Client: The target is a lipid/polyisoprenoid-binding YceI-like domain-containing protein from unclassified Halieaceae: MPISIRSLTCVALLLVTQATLADWRLTGASKVGYVSIKNNAIAEHNYFSGVTGSLNKKGQLKVSIDLSTVETQVDIRNQRMRDLFFEVMQYPEAVVTAQLDMQELAQVESGAPLELVKPFTLSLHGIESTGEAHLRIVSVGGRAWVSTVRPILISAADFGLEGGVAALRKIAGLEAIAAVVPVSVNLKLVKK

The starting design is a 64-residue minibinder: MKTKEEIAYEVARILMKNPDISKKKMGKILKKLLKENGYKPSNEELKKFLEKYELESFWEGIED

Predicted complex (target, then binder):
Amino acid sequence: MPISIRSLTCVALLLVTQATLADWRLTGASKVGYVSIKNNAIAEHNYFSGVTGSLNKKGQLKVSIDLSTVETQVDIRNQRMRDLFFEVMQYPEAVVTAQLDMQELAQVESGAPLELVKPFTLSLHGIESTGEAHLRIVSVGGRAWVSTVRPILISAADFGLEGGVAALRKIAGLEAIAAVVPVSVNLKLVKK
Amino acid sequence: MKTKEEIAYEVARILMKNPDISKKKMGKILKKLLKENGYKPSNEELKKFLEKYELESFWEGIED
Repeated sequence: MPISIRSLTCVALLLVTQATLADWRLTGASKVGYVSIKNNAIAEHNYFSGVTGSLNKKGQLKVSIDLSTVETQVDIRNQRMRDLFFEVMQYPEAVVTAQLDMQELAQVESGAPLELVKPFTLSLHGIESTGEAHLRIVSVGGRAWVSTVRPILISAADFGLEGGVAALRKIAGLEAIAAVVPVSVNLKLVKK
Repeated sequence: MKTKEEIAYEVARILMKNPDISKKKMGKILKKLLKENGYKPSNEELKKFLEKYELESFWEGIED
């Protein structure tokens, strides 16, 4: 009767192997927002709605931001941001990459809440620079939410955008526009 | 011959290339572009144009 013992072993092994890592993709509900500050006192909320990306089984997170989807609540300003500031004809996307380790991936898969501080690379306006993000990740039922615990601080000077900020300031008749920009990230992912 | 929209875009483009240019000088450039393209707006029409394209900051360079 040795065959029946091997059958029970096979069932147990199958149950263990079902706890494998999966690929994740961003949904259209994801947003990247930034705050612009005028005259050191007036803050405005802006966002990008064209946010795509993935988190793969190797822990590679990639987020692509379609800069043409910038929203400042003023149509002519949106046009100036697309065409003249970001120069989306030449630089259509901002791209963020980061790497999660295997333990962090396992926590995402398990549904345990995860807070982490990760280095990232940002490609914007043809320039790459590095930064650090403090993120919270929560997952339930094949869905995951990634949010910034505190804003990511982006310097326009790091991406050759300092002159564009000065020009936008002058067009608006402002004494100042902050060249360091707080960015908030709210991503929604689904399991593939 | 440029439309008013194209003139507004050109002014913004010049500013993006020349961030140190004065408001007065930009107002004169805008006035020149309007004239070169056959526009002779009343002060009221000009004010509405500047408001529509978020160029009010250049009003003083145009008034003269």

How does it sit?

Consultant: Every structure and binding outcome here is a computational prediction, not a measurement. The binder's first helix lays Tyr9, Ala12, Arg13, Leu15 and Met16 across a helical target patch that includes Arg80, Leu84, Ala167, Lys170 and Ile171. The following loop hydrogen-bonds to target Lys170. Further along, binder Tyr53 and Glu54 meet target Ile76 and Arg80, while binder Ser57 and Phe58 meet Ile171.

Client: Does Glu54Gln with Leu55Gln compromise binding relative to the start?

Consultant: Yes, predicted binding suffers, so the start remains the parent. Binder Glu54, in a loop, forms a salt bridge with target Arg77, while Leu55 in helix 4 grazes target Arg80 and Ile171. The variant has no reliable placement. Losing either the charge or the hydrophobic side chain could be responsible.

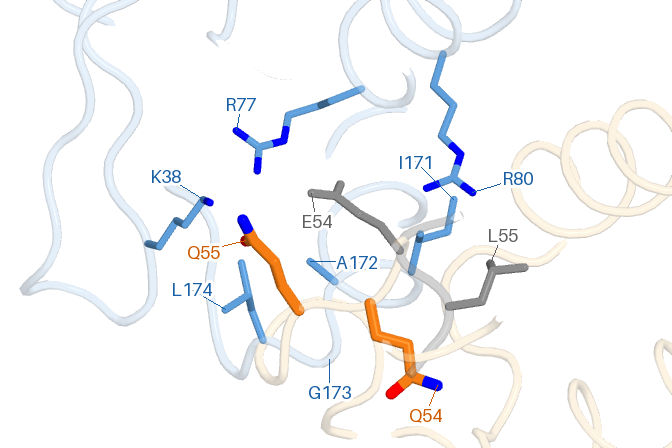
Glu54Gln and Leu55Gln are overlaid on the parent's pose near target Arg77, Arg80 and Ile171, with old side chains gray, new ones orange and target residues blue. Here and below, any dashes link polar atoms that lie close in one sampled model; a bond that most other predictions lack is treated as absent in the text.

Client: True or false: Pro19Tyr would boost affinity.

Consultant: False; predicted affinity stays about level, and the parent stands. This loop position keeps its backbone hydrogen bond to target Lys170, and tyrosine adds contact with Gly163, Ala166 and Ala167. The extra contact brings no evident benefit.

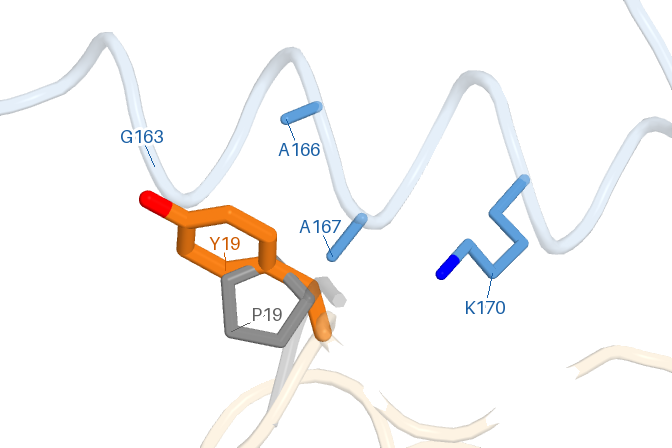
Pro19Tyr is shown with target Gly163, Ala166, Ala167 and Lys170.

Client: Does Lys23Glu represent an improvement?

Consultant: Yes, a large predicted improvement, making it the new parent. In helix 2, lysine only brushes target Gly173, whereas glutamate rests against Lys170. Binder Leu15, Met16 and Pro19 also gain contacts. Removing a positive charge beside a target lysine plausibly relieves repulsion.

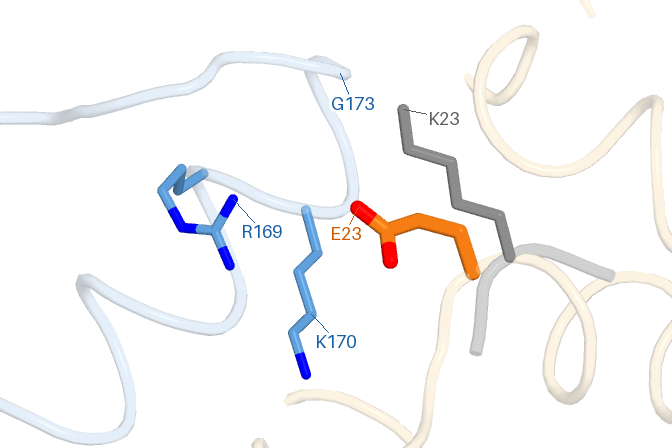
Lys23Glu is shown with target Arg169, Lys170 and Gly173.

Client: Does Phe58His compromise binding relative to this parent?

Consultant: Yes, severely in the prediction, and it is dropped. The helix 4 phenylalanine lies against target Ile171; with histidine, the binder finds no dependable position. A smaller, more polar ring probably suits that hydrophobic partner poorly.

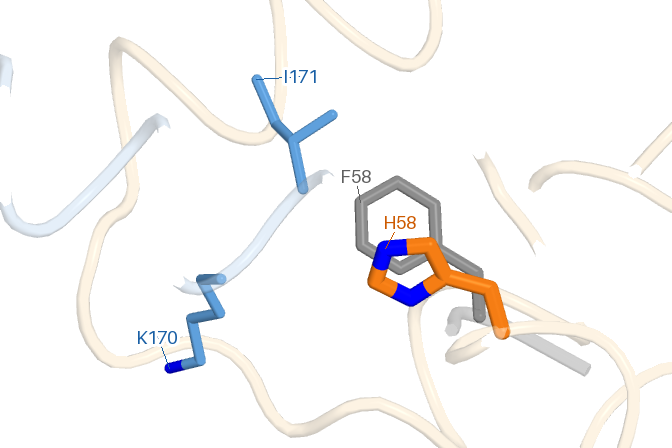
Phe58His is shown with target Lys170 and Ile171.

Client: True or false: Ser57Asp would raise affinity.

Consultant: False; expected affinity falls sharply, so serine stays. From helix 4 it hydrogen-bonds to the target backbone at Lys170 and Ile171, and the variant's docking is uncertain. Aspartate cannot donate a hydrogen bond as the hydroxyl can, and its charge may repel backbone oxygens.

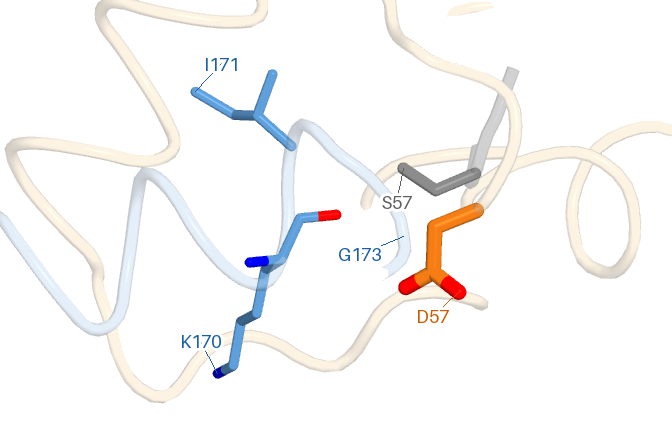
Ser57Asp is shown with target Lys170, Ile171 and Gly173.

Client: Is Tyr9Ala with Pro19Tyr an improvement?

Consultant: No, a large predicted regression, with no trustworthy pose, and neither is kept. Binder Tyr9 covers target Gln79, Asp83 and Leu84, while binder Pro19 touches Gly163. Since Pro19Tyr is neutral in the starting design, suspicion falls on losing the Tyr9 ring, though this round does not isolate it.

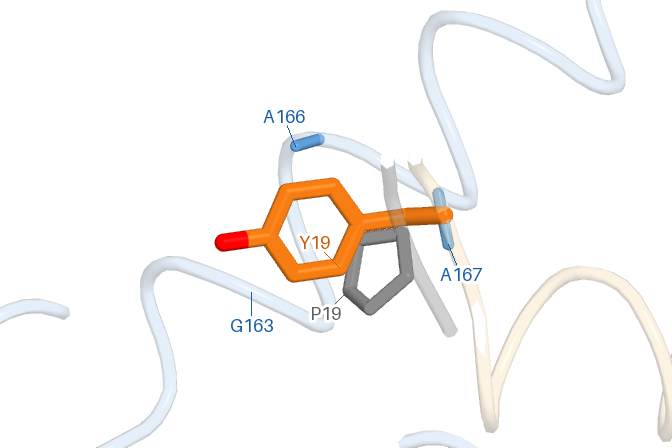
Pro19Tyr is shown with target Gly163, Ala166 and Ala167.

Client: Does Glu23Arg compromise binding?

Consultant: Yes, modelled binding is much weaker, and glutamate stays. Arginine still touches target Lys170, although binder Pro19 loses target Gly163. With both lysine and arginine faring poorly here, positive charge is the likely problem.

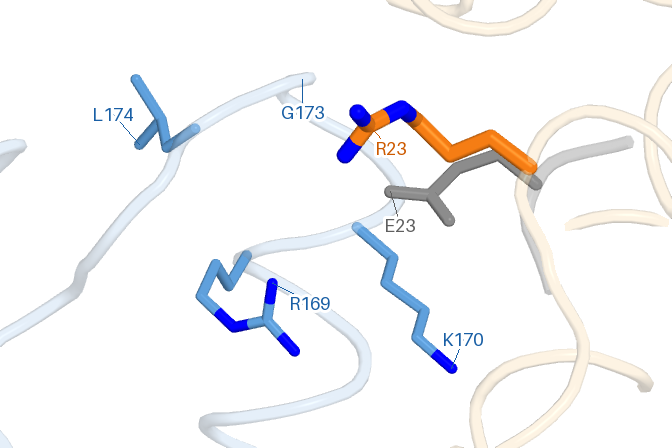
Glu23Arg is shown with target Arg169, Lys170, Gly173 and Leu174.

Client: True or false: Leu15Met would boost affinity.

Consultant: False; computed affinity goes down, and the parent holds. Leucine in helix 1 meets target Ala167, Lys170 and Ile171, but methionine misses Ala167. Contacts also shift elsewhere, with binder Asp20 losing its backbone hydrogen bond to target Lys170. Branched leucine may simply fit this spot better.

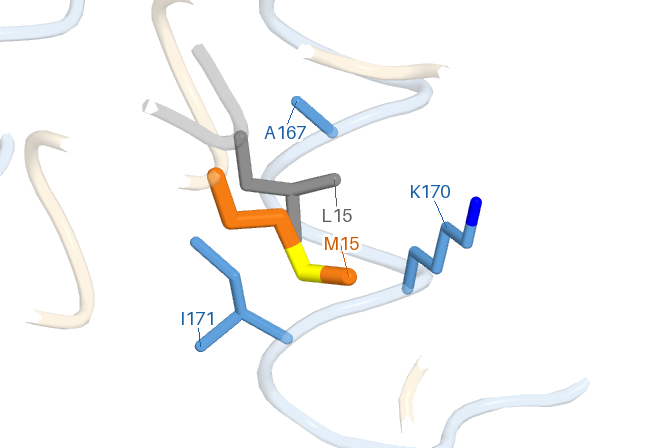
Leu15Met is shown with target Ala167, Lys170 and Ile171.

Client: Does Glu54Ile improve binding?

Consultant: No, it is a major predicted regression and is discarded. Glutamate touches target Ile76 and pairs with Arg77, whereas the isoleucine variant cannot be placed with confidence. The lost charge may matter, or a branched hydrophobic residue may suit this loop badly.

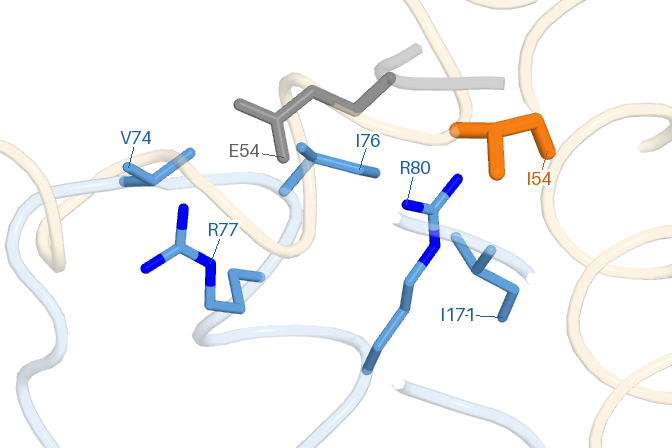
Glu54Ile is overlaid on the parent's pose near target Val74, Ile76, Arg77 and Arg80.

Client: Does Met16Phe with Phe58Ala compromise binding?

Consultant: Yes, the pair weakens predicted binding and is not kept. Binder Phe16 retains methionine's contacts with target Leu84, Gly164, Ala167 and Leu168, adding Phe85 and Ile171. Binder Ala58, however, no longer reaches Ile171, a loss that may outweigh any gain.

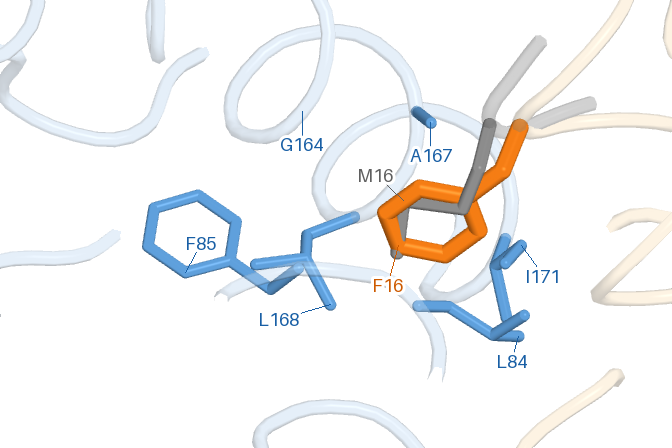
Met16Phe is shown with target Leu84, Phe85, Leu168 and Ile171.

Client: True or false: Arg13Asn with Phe58Ser would increase affinity.

Consultant: False; predicted affinity drops steeply, leaving the parent in place. Binder Arg13 leans on target Leu84, and binder Phe58 on Ile171. With two shorter polar residues, no convincing complex emerges. That fits a need for the ring at 58, but Arg13Asn may contribute too.

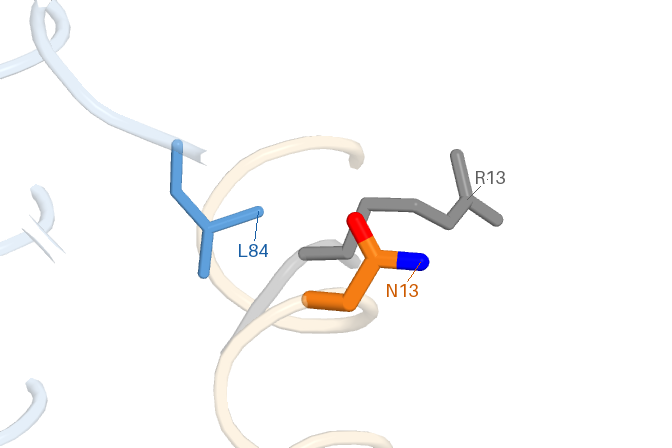
Arg13Asn is shown with target Leu84.

Client: Does Met16Phe alone represent an improvement?

Consultant: Yes, a large predicted improvement, and it becomes the parent. The ring again adds target Phe85 and Ile171, apparently filling a hydrophobic hollow better than methionine. This points to Phe58Ala as the harmful half of the earlier pair. Binder Glu54 loses its salt bridge to target Arg77, so that bridge seems dispensable here.

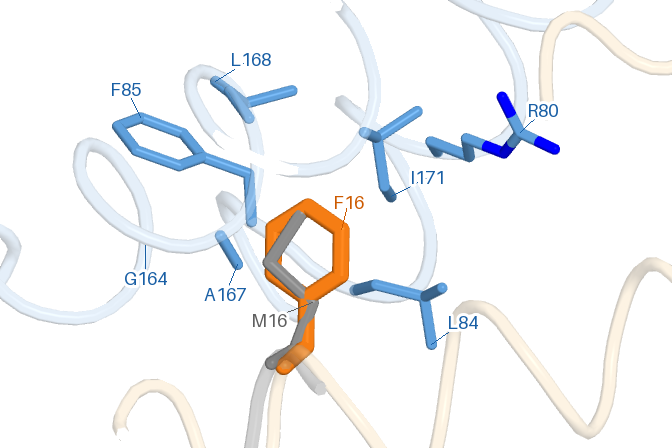
Met16Phe is shown with target Arg80, Leu84, Phe85, Leu168 and Ile171.

Client: Does Leu15Met with Phe16Ile compromise binding?

Consultant: Yes, heavily by prediction, and both are dropped. Isoleucine gives up target Phe85, Gly164 and Leu168, while methionine again loses Ala167. Hydrophobicity without the ring's reach seems insufficient, although Leu15Met, unfavorable by itself earlier, probably shares the blame.

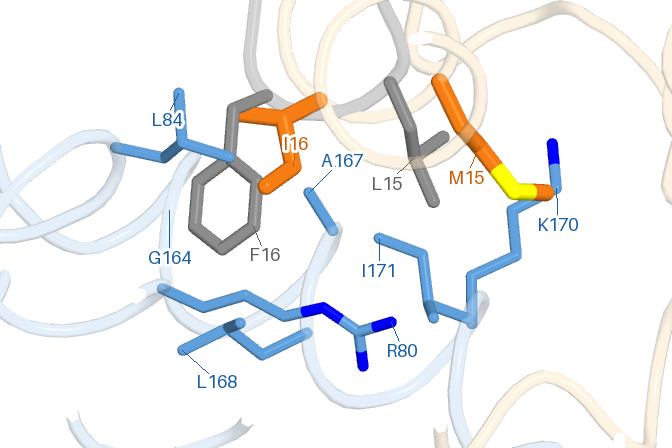
Phe16Ile and Leu15Met are shown with target Leu84, Ala167, Leu168, Lys170 and Ile171.

Client: True or false: Ile21Leu with Leu30Ala would boost affinity.

Consultant: True, predicted affinity goes up, and both join the parent. Loop residue 21 keeps its backbone hydrogen bond to target Lys170, and residue 30 in helix 2 has no lasting target contact either way. Elsewhere, binder Leu55 settles against target Arg80 and Ile171, and binder Glu54 gains a backbone hydrogen bond to Arg80, while binder Asp20 loses its bond to Lys170. Internal repacking might explain this, but neither change can be credited alone.

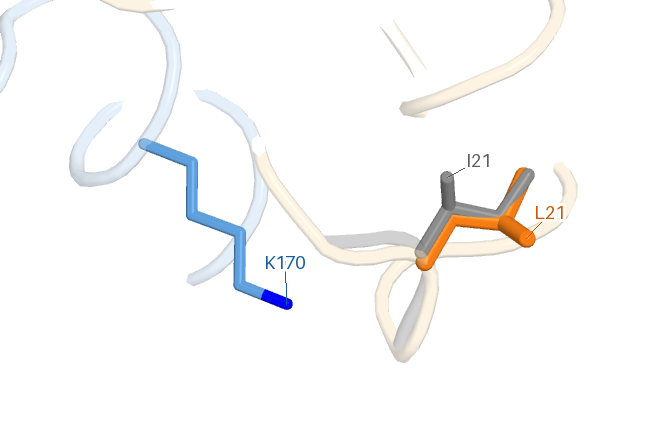
Ile21Leu is shown with target Lys170.

Client: Is Ser57Phe with Phe58Leu an improvement?

Consultant: No, a large computed regression, so the parent stays. Binder Phe57 touches target Lys170 and Ile171 without serine's hydrogen bonds, and binder Leu58 loses steady contact with Ile171. Binder Glu23 and Leu55 also disengage. Moving the ring one position along apparently cannot replace the original arrangement.

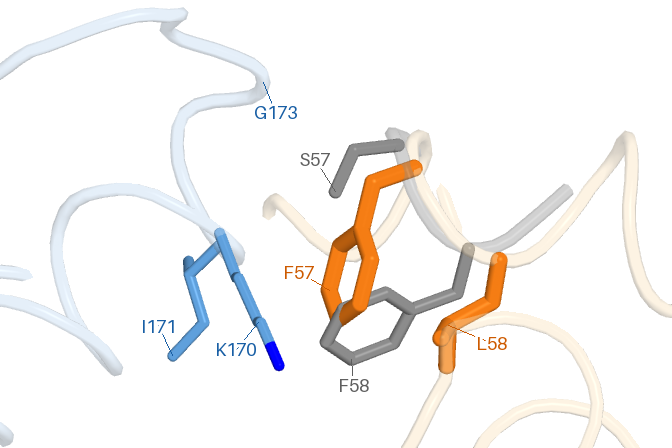
Ser57Phe and Phe58Leu are shown with target Lys170, Ile171 and Gly173.

Client: Does Glu23Pro compromise binding?

Consultant: No, predicted binding roughly matches the parent, which is retained. Proline rests on target Lys170 as glutamate does. Since it is uncharged, avoiding positive charge here seems more important than supplying negative charge.

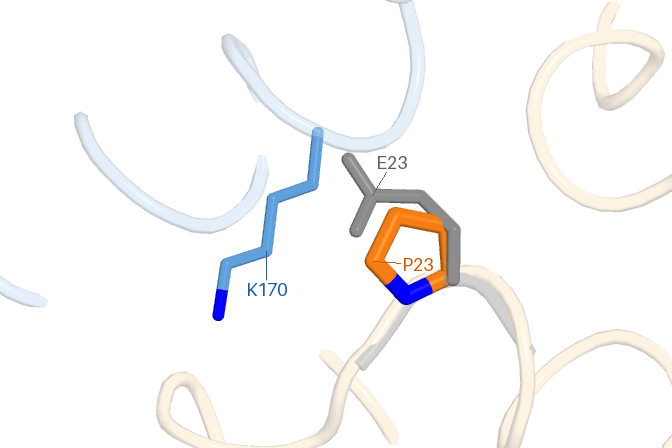
Glu23Pro is shown with target Lys170.

Client: True or false: Asp20Glu would raise affinity.

Consultant: False; modelled affinity is essentially level, and aspartate stays. Both acidic residues only skim target Lys170 from the loop, so the extra length seems to offer little.

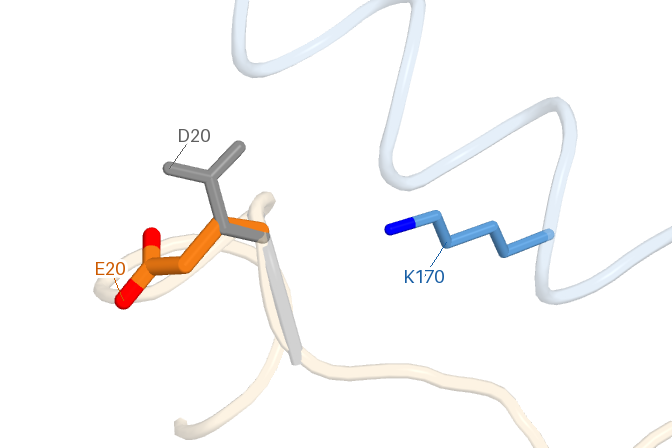
Asp20Glu is shown with target Lys170.

Client: Does Phe16Lys represent an improvement?

Consultant: No, a severe predicted regression, and phenylalanine stays. The ring nestles among target Leu84, Phe85, Leu168 and Ile171, while the lysine variant has no credible pose. Burying a charge among those hydrophobic residues is probably too costly.

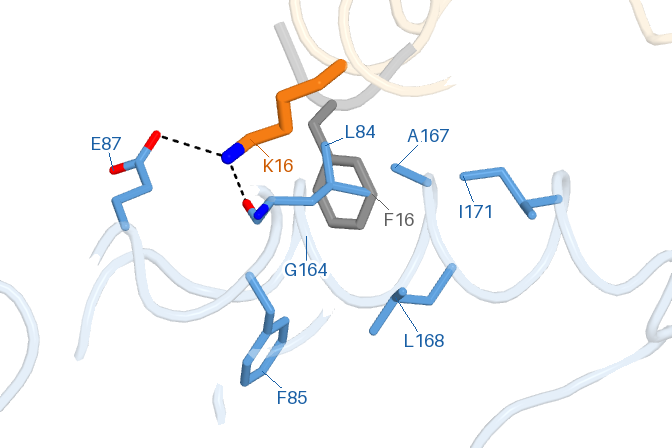
Phe16Lys is shown with target Leu84, Phe85, Glu87, Leu168 and Ile171.

Client: Which design comes out best overall?

Consultant: The one carrying Met16Phe, Ile21Leu, Lys23Glu and Leu30Ala: MKTKEEIAYEVARILFKNPDLSEKKMGKIAKKLLKENGYKPSNEELKKFLEKYELESFWEGIED

It is predicted to bind far better than the start, with a confidently modelled interface.

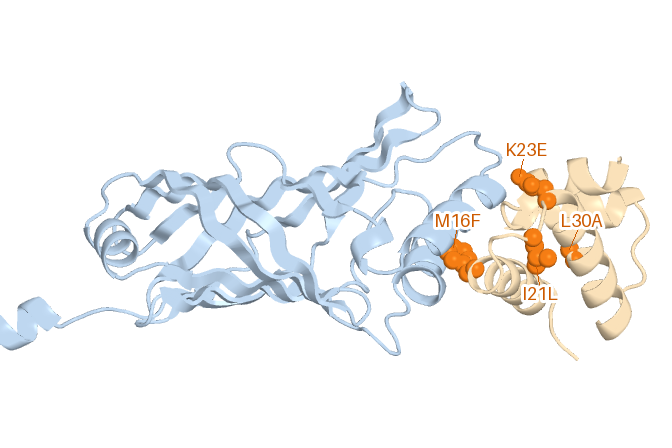
The whole final complex is shown with the target pale blue, the binder pale orange and the side chains that differ from the start as orange spheres.

Client: What does this target want from a binder?

Consultant: The predictions favor a hydrophobic center, with binder Phe16 reaching target Leu84, Phe85 and Leu168, and binder Leu15 and Phe58 joining it around target Ile171. They also favor a small hydrogen-bond donor at binder position 57 and, less certainly, Tyr9 over target Asp83 and Leu84 and Glu54 beside target Ile76 and Arg80.

Near target Lys170, the binder's loop supplies backbone hydrogen bonds and tolerates some side-chain variation, while position 23 accepts glutamate or proline. The predictions argue against positive charge at binder positions 16 or 23, aspartate at 57, isoleucine at 54, methionine at 15, and smaller or more polar replacements for either interface phenylalanine.